# Reshaping a nanobody against a winged helix-turn-helix protein

The starting design was a 122-residue nanobody that lay against its target, a winged helix-turn-helix domain-containing protein from the TACK group, using all three CDR loops and part of its framework. Structures and outcomes here were computed, so read every effect on binding as a prediction.

Target: MNLDEYSKEQLWKMLVDAVHGSFMYASHKAYVRDSILPSQPEVSALELAERLSIPIAEGIVILEELAEAKKAQAAQPK

Starting nanobody: QVQLVESGGGSVQPGGSLRLSCVVSGYTDILLGVGWFRQVPGKGLEWVSGIEVEEGITYYADSVKGRFTISQDNAKNTVYLQMNSLKPEDTAMYYCAALFLNPITRELSGYWGKGTQVTVSS

Predicted starting complex, target first:
Amino acid sequence: MNLDEYSKEQLWKMLVDAVHGSFMYASHKAYVRDSILPSQPEVSALELAERLSIPIAEGIVILEELAEAKKAQAAQPK
Amino acid sequence: QVQLVESGGGSVQPGGSLRLSCVVSGYTDILLGVGWFRQVPGKGLEWVSGIEVEEGITYYADSVKGRFTISQDNAKNTVYLQMNSLKPEDTAMYYCAALFLNPITRELSGYWGKGTQVTVSS
């Protein structure tokens, strides 16, 4: 891992830890998954931050984790 | 063009204190966080401390907890690292690094400074 990759990885982990430390994180994520994404699948992290009064970093982490979860479901064979 | 400029390094005796500064300028993307890293010659880069800038949440490596304090001055786009109770093992080149979000592409990008030397010896 080069220096740029290391510093980005450590700073990203810091942001994820900050976001997961919020008591409301699970509730905000569920609301985005169930109430926002179905009608606005292209919603931005900035729009989420404004609508939910949450940090921009929380909006980013919510969208990233929900996209990863959807990708994992799509990989399930039928 | 994004610039990160560290300052405040120097030589101190064990038990001494230093305050590092990191001035972040020239950005148009959204600044999410700033971290301090250090490197001893011939060794890998070690994360020291970080701050999430929107909420002001701070984090520390176990080796510096209770001795170092990270803080920010939003009006001056500056992040500080107050280093107290310095030990010889804190001797290193100290770098600040910043993480940015492009709000359109949602890409994350990182930048880091050229470093400031901290030397702790008797």
């Amino acid at each position: 891992m080069n220096l740029d990759e290391y510093s980005k990885e450590q700073l990203w982990k810091m942001l994820v830890d900050a976001v997961h430390g919020s008591f409301m994180y699970a509730s905000h994520k569920a609301y985005v998954r169930d109430s926002i994404l179905p009608s606005q699948p292209e919603v931005s992290a900035l729009e989420l931050a404004e609508r939910l009064s949450i940090p921009i970093a929380e909006g980013i982490v919510i969208l990233e984790e929900l996209a990863e979860a959807k990708k994992a479901q799509a990989a399930q064979p039928k | 063009q994004v610039q990160l400029v560290e300052s405040g390094g120097g030589s101190v005796q064990p038990g001494g204190s230093l305050r590092l500064s990191c001035v972040v300028s020239g950005y148009t993307d959204i600044l999410l966080g700033v971290g301090w890293f250090r490197q001893v010659p011939g060794k890998g880069l070690e994360w020291v401390s970080g701050i999430e800038v929107e909420e002001g949440i701070t984090y520390y490596a176990d080796s510096v907890k209770g001795r170092f304090t990270i803080s920010q001055d939003n009006a001056k786009n500056t992040v500080y690292l107050q280093m107290n109770s310095l030990k010889p093992e804190d001797t290193a080149m100290y770098y600040c690094a910043a993480l940015f979000l492009n709000p359109i592409t949602r890409e994350l990008s990182g930048y880091w400074g050229k470093g400031t030397q901290v030397t702790v010896s008797s």

Numbering runs sequentially along each chain, without an antibody scheme. The binder's Phe37, Leu45, Trp47 and Trp112 covered the target's helical N-terminal region. CDR2 ran past the target's Met14, Ala18 and Pro55, while CDR1 and CDR3 shared its hydrophobic Leu46, Ile56 and Ile60. Each variant was built from and compared with the incumbent, the best design so far.

## 1. Positions 33 and 99

Arginine went in place of Gly33, which grazed the target's Met14, and phenylalanine in place of Leu99, which rested on its Lys8 and Leu11. The pair was expected to hurt. No reliable pose emerged, perhaps because one or both side chains were too large.

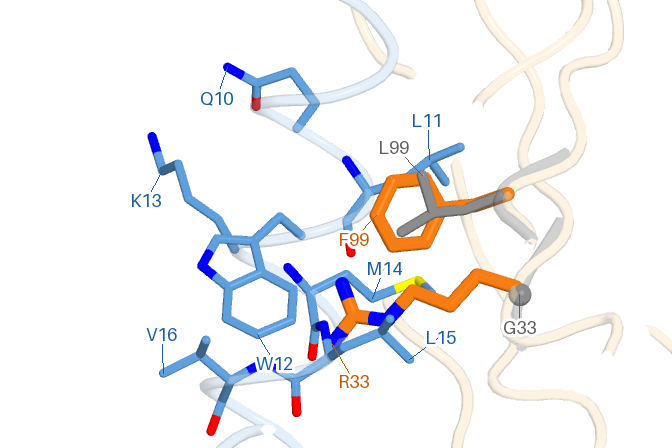
Arg33 and Phe99 overlaid on the earlier pose near target Leu11 and Met14, with old side chains gray, new ones orange and target residues blue. The close-ups each come from a single predicted structure, whose polar contacts are dashed; the text counts only contacts that most of the models share.

## 2. Positions 54 and 97

This variant had leucine in place of Glu54 and tryptophan in place of Ala97. The glutamate had touched the target's Pro55 and hydrogen-bonded to its Ile56 backbone, while the alanine skimmed its Leu11. Binding was expected to suffer, and placement became uncertain. Leucine's side chain cannot hydrogen-bond, and tryptophan may not have fitted.

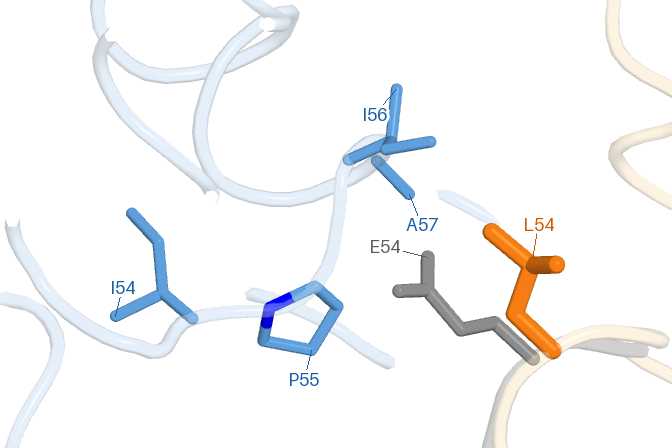
Leu54 overlaid on the earlier pose by target Pro55 and Ile56.

## 3. Positions 35, 50 and 59

Arginine stood in place of Gly35, threonine in place of Gly50 and phenylalanine in place of Tyr59. The glycines brushed the target's Leu11 and Met14, respectively. The tyrosine lay on its Met14, Asp17 and Ala18, hydrogen-bonding to the Ala18 backbone. Together these were expected to hurt. The complex could not be modeled convincingly, possibly through crowding at the former glycines.

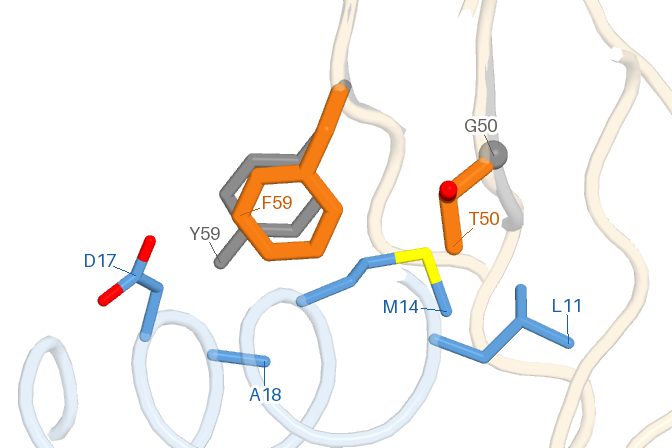
Phe59 and Thr50 overlaid on the earlier pose by target Met14, Asp17 and Ala18.

## 4. Positions 57 and 99

Tryptophan went in place of Ile57, which touched the target's Ala18, and isoleucine in place of Leu99, the neighbor of its Lys8 and Leu11. Little difference was expected, and the incumbent stayed. Trp57 still met Ala18, while Ile99 kept Leu11 and traded Lys8 for Trp12. Both remained hydrophobic, though the binder's Leu32, Phe37 and Trp47 lost some packing.

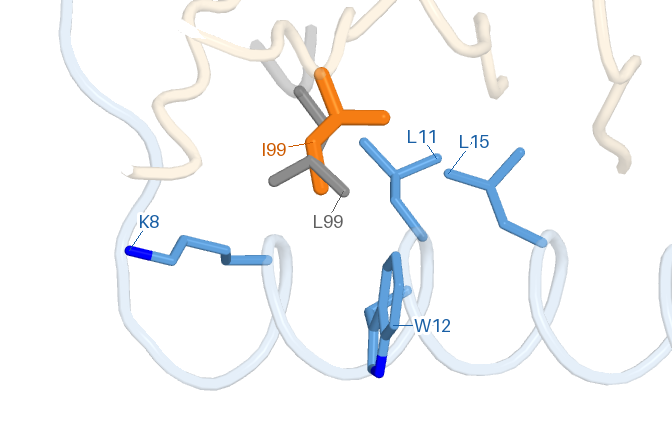
Ile99 beside target Lys8, Leu11 and Trp12.

## 5. Positions 32, 101 and 103

The substitutions were arginine in place of Leu32, phenylalanine in place of Leu101 and serine in place of Pro103. Both leucines touched the target's Ile60, Leu32 also reached its Leu15, and the proline met its Leu46. The set was expected to hurt and gave no dependable pose. A charge among hydrophobic residues was a plausible, unproven cause.

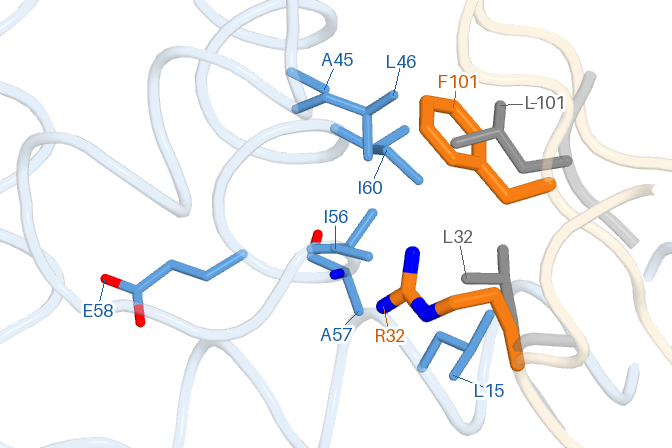
Arg32 and Phe101 overlaid on the earlier pose near target Leu15 and Ile60.

## 6. Position 52

Tryptophan was tried in place of Glu52, which leaned on the target's Leu15. This alone was expected to hurt, leaving the binding mode unresolved. Even beside a hydrophobic partner, a rigid indole may have fitted less well than a slender, flexible glutamate.

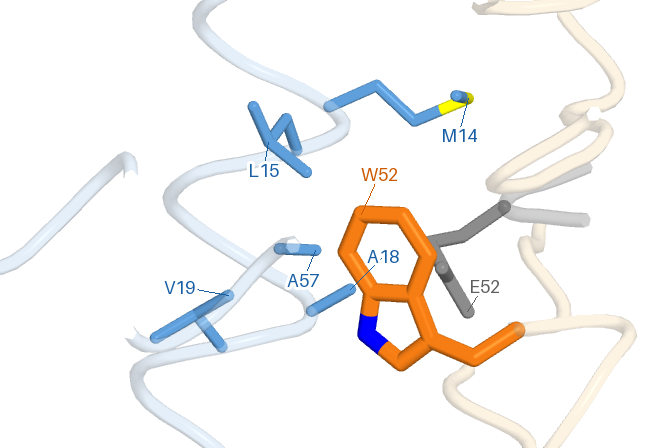
Trp52 near target Met14, Leu15 and Ala18.

## 7. Positions 51 and 110

Methionine went in place of Ile51, which just reached the target's Met14, and glutamate in place of Gly110, which had no lasting contact. The combination was expected to hurt. Its pose was uncertain, and such sparse contacts offered no explanation.

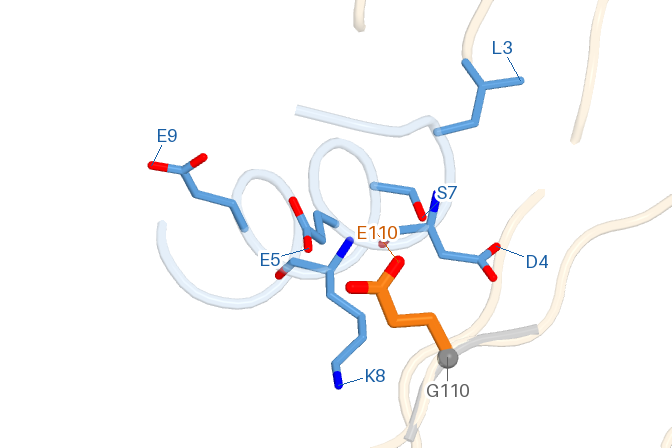
Glu110 overlaid on the earlier pose near target Asp4, Ser7 and Lys8.

## 8. Position 97

Here leucine stood in place of Ala97, a faint contact for the target's Leu11. The substitution was expected to hurt, and no trustworthy pose resulted. Together with the earlier tryptophan, this suggested room for only a small side chain.

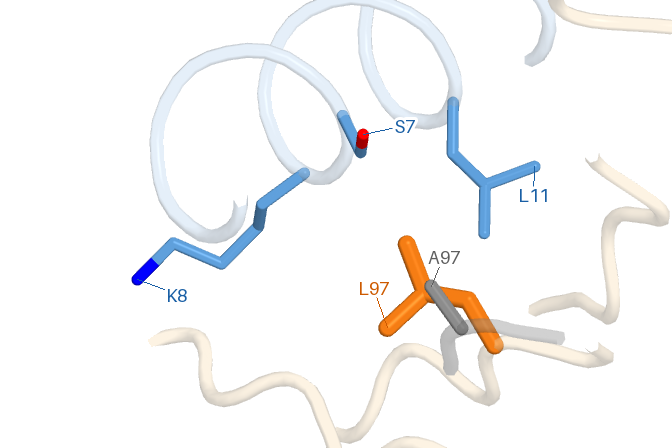
Leu97 near target Ser7, Lys8 and Leu11.

## 9. Positions 50, 98 and 108

Tyrosine went in place of Gly50, leucine in place of Ala98 and glutamine in place of Leu108. The first two grazed the target's Met14 and Leu11, respectively. Leu108 rested on its Trp12 and made a backbone hydrogen bond to its Lys8. The trio was expected to hurt, and placement was doubtful. Crowding or lost hydrophobic packing could have been responsible.

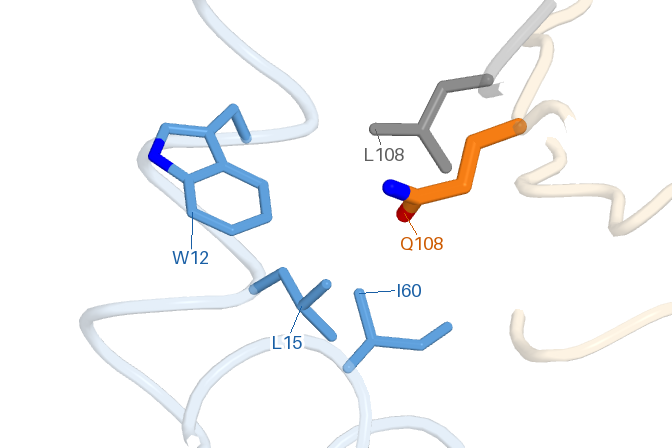
Gln108 near target Trp12, Leu15 and Ile60.

## 10. Positions 54 and 108

This variant carried isoleucine in place of Glu54, which hydrogen-bonded to the target's Ile56, and alanine in place of Leu108, which covered its Trp12. Binding was expected to suffer. No clear pose formed, plausibly because isoleucine lacks a polar tip and alanine has little reach.

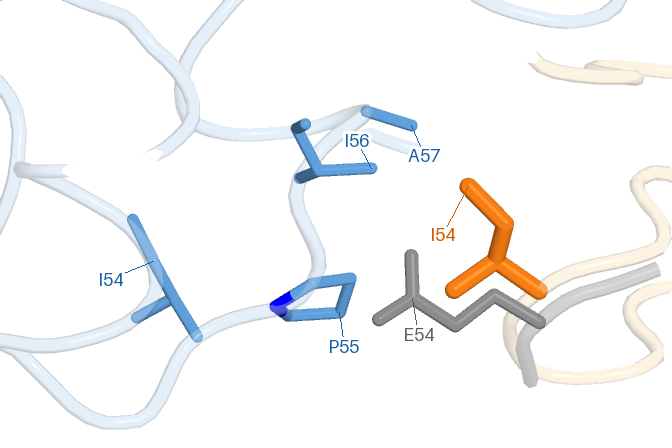
Ile54 near target Pro55, Ile56 and Ala57.

## 11. Positions 103 and 110

Tyrosine went in place of Pro103, which lay on the target's Leu46, and alanine in place of Gly110, which touched nothing steadily. The pair was expected to help and became the incumbent. Tyr103 only skimmed Leu46, whereas Ala110 settled against the target's Lys8. A methyl group may have filled a small gap there, although neither substitution was tested alone.

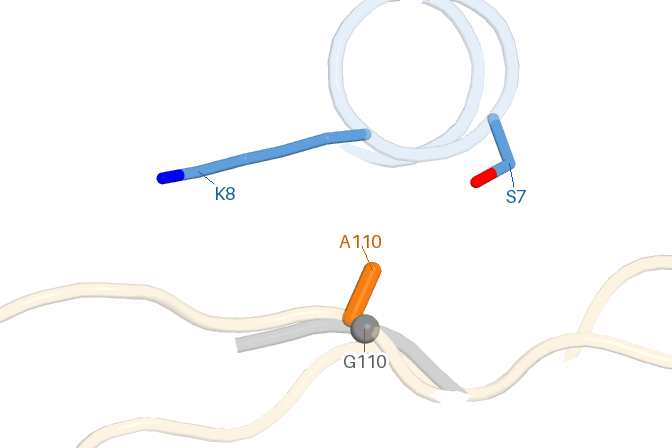
Ala110 beside target Ser7 and Lys8.

## 12. Positions 106 and 108

Threonine stood in place of Arg106, then resting on the target's Ser44, and phenylalanine in place of Leu108, the partner of its Lys8 and Trp12. These were expected to hurt. Phe108 kept both contacts and added the target's Ile60, and the binder's Leu99 regained Lys8, but Thr106 lost steady contact. Losing arginine's reach may have outweighed the extra packing.

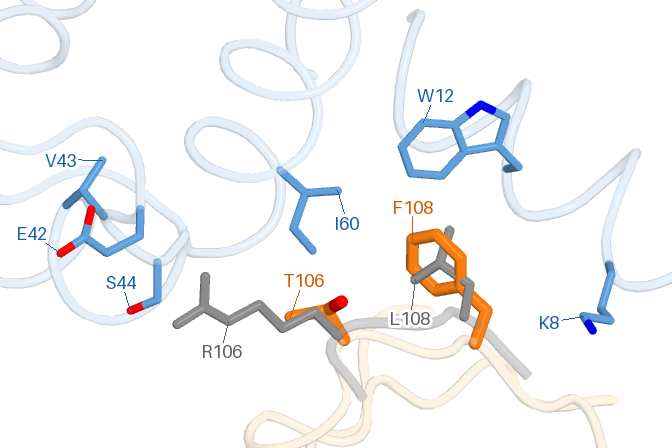
Phe108 and Thr106 with target Trp12, Ser44 and Ile60.

## 13. Position 99

Arginine was tried in place of Leu99, which now sat on the target's Leu11 and Leu15. It was expected to hurt badly, and no credible pose remained. Burying a charge against these leucines was probably costly.

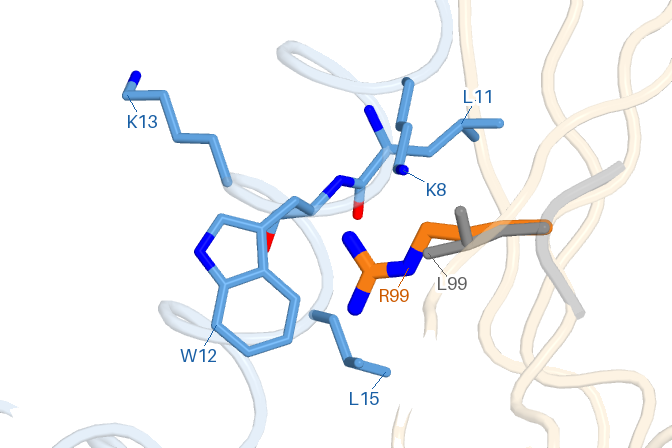
Arg99 overlaid on the earlier pose near target Leu11 and Leu15.

## 14. Positions 30 and 54

Threonine went in place of Ile30, which touched the target's Leu46 and Ile56, and lysine in place of Glu54, which contacted its Pro55 and hydrogen-bonded to its Ile56. Together they were expected to hurt greatly. The pose was unresolved. Threonine offers less hydrophobic surface, and lysine cannot accept a backbone amide's hydrogen bond, so either could have mattered.

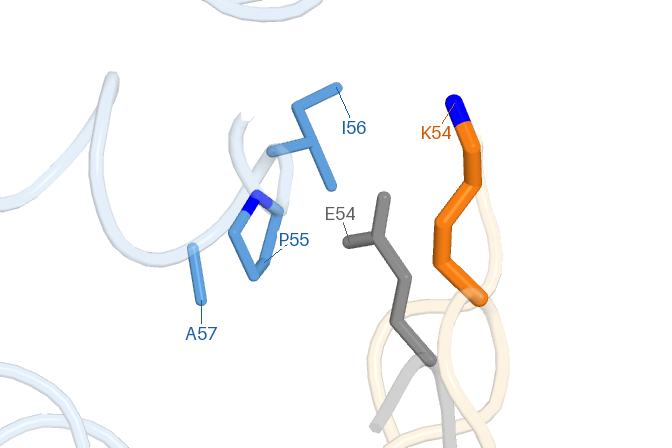
Lys54 near target Pro55, Ile56 and Ala57.

## 15. Positions 54 and 101

This variant had glutamine in place of Glu54, beside the target's Pro55 and Ile56, and glutamate in place of Leu101, against its Ile60. Binding was expected to suffer severely, and placement was unreliable. Glutamine can still hydrogen-bond, so the cause may have been the charge removed at 54 or the one added beside Ile60.

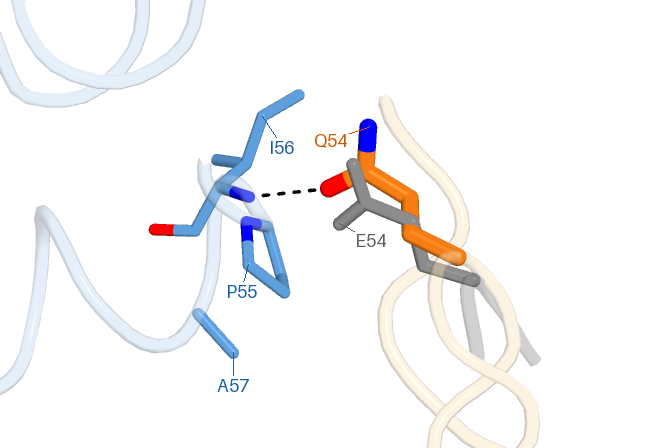
Gln54 near target Pro55, Ile56 and Ala57.

## 16. Positions 35 and 99

Proline went in place of Gly35, which brushed the target's Leu11, and glutamine in place of Leu99, which touched its Leu11 and Leu15. The pair was expected to be roughly neutral, so the incumbent held. The nanobody, however, adopted a different pose. Pro35 met the target's Phe23, while Gln99 hydrogen-bonded to its Ser27 and the Phe23 backbone. This said little about glutamine's fit at the original site.

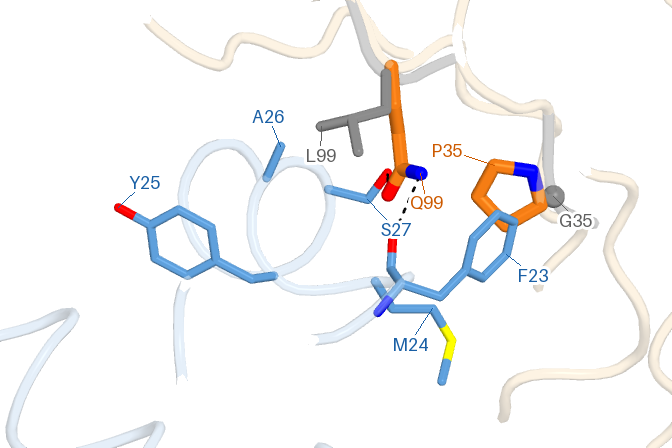
Gln99 and Pro35 by target Phe23 and Ser27, with the old binder overlaid on the new pose.

## 17. Position 101

Tyrosine was tried in place of Leu101, which lay against the target's Ile60. It was expected to help greatly and became the incumbent. Tyr101 kept Ile60. Elsewhere, the binder's Glu54 and Arg106 gained hydrogen bonds to the target's Ala57 and Val43 backbones, respectively, and its Leu99 reached the target's Trp12. The broader ring may have seated the loops better. The earlier phenylalanine here came with other substitutions, leaving the hydroxyl's role open.

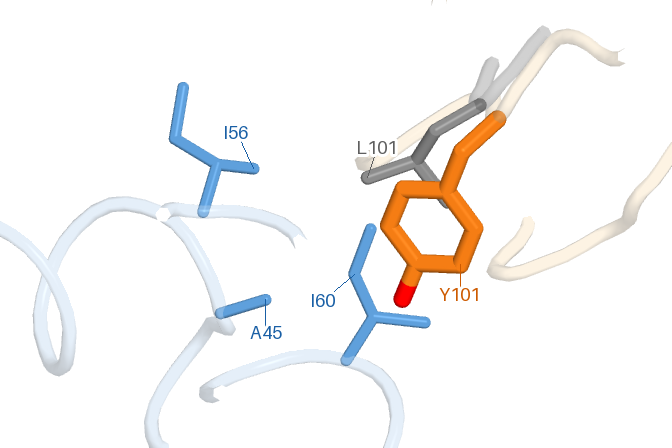
Tyr101 with target Ala45, Ile56 and Ile60.

## 18. Positions 32, 33 and 106

Arginines stood in place of Leu32 and Gly33, and tyrosine in place of Arg106. Leu32 had touched the target's Leu15 and Ile60, Gly33 had grazed its Met14, and Arg106 had hydrogen-bonded to its Glu42 and Val43 backbones. The set was expected to hurt badly and yielded no firm pose. Buried charges, lost hydrogen bonds or both could explain that.

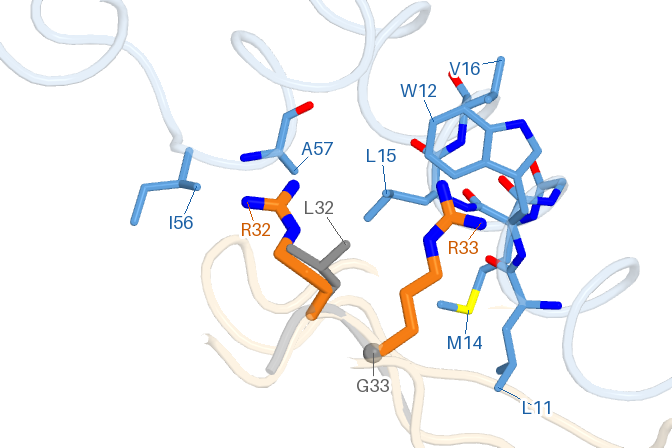
Arg32 and Arg33 overlaid on the earlier pose near target Met14 and Leu15.

## 19. Positions 59, 103 and 107

Methionine went in place of Tyr59, proline in place of Tyr103 and arginine in place of Glu107. Tyr59 had covered the target's Met14, Asp17 and Ala18, hydrogen-bonding to the last. Tyr103 touched its Leu46, and Glu107 had no steady partner. The combination was expected to help and became the incumbent.

Met59 kept only Met14 and Ala18, the restored Pro103 met Leu46, and Arg107 found no lasting contact. The binder's Leu45 gained a backbone hydrogen bond to the target's Tyr6, and its Arg106 met the target's Ser44, while its Glu54 and Leu99 lost some contacts. These shifts did not reveal which substitution mattered.

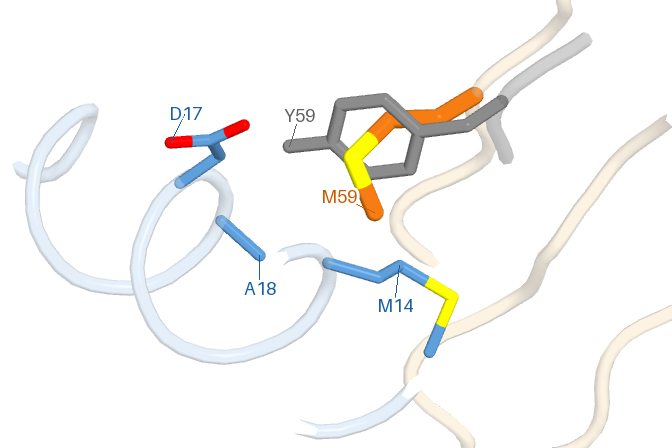
Met59 beside target Met14, Asp17 and Ala18.

## The resulting design

The best design came from variant 19 and differed from the start by Met59, Tyr101, Arg107 and Ala110. It was predicted to bind far better, with a confidently modeled interface.

Final nanobody: QVQLVESGGGSVQPGGSLRLSCVVSGYTDILLGVGWFRQVPGKGLEWVSGIEVEEGITMYADSVKGRFTISQDNAKNTVYLQMNSLKPEDTAMYYCAALFYNPITRRLSAYWGKGTQVTVSS

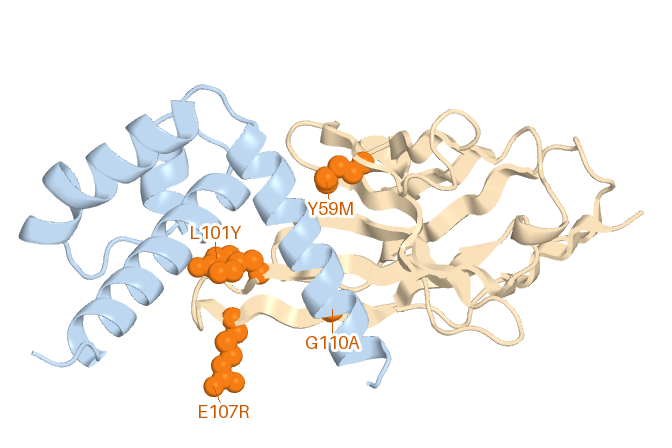
The final complex, with the target pale blue, the binder pale orange and side chains that differ from the start as orange spheres.

## What this target wants

The predictions favored hydrophobic binder residues over the target's helices: Ile30 on Ile56, Leu32 on Leu15 and Ile60, Met59 on Met14 and Ala18, Leu99 on Leu11, Pro103 on Leu46 and Leu108 on Trp12. The clearest single gain was the binder's Tyr101 against the target's Ile60. The framework's Phe37, Leu45 and Trp112 covered the target's N-terminal region.

The favored designs also kept the binder's Glu54 hydrogen-bonded to the target's Ile56 backbone, and its Arg106 to the Glu42 and Val43 backbones, though neither was changed alone. A small alanine at binder position 110 appeared to suit the target's Lys8.

Single substitutions argued against arginine at binder position 99, tryptophan at 52 and leucine at 97. More tentatively, combined ones argued against charges at 32 and 101, and against larger residues at 33, 50 and 98, where the target seemed to leave little room.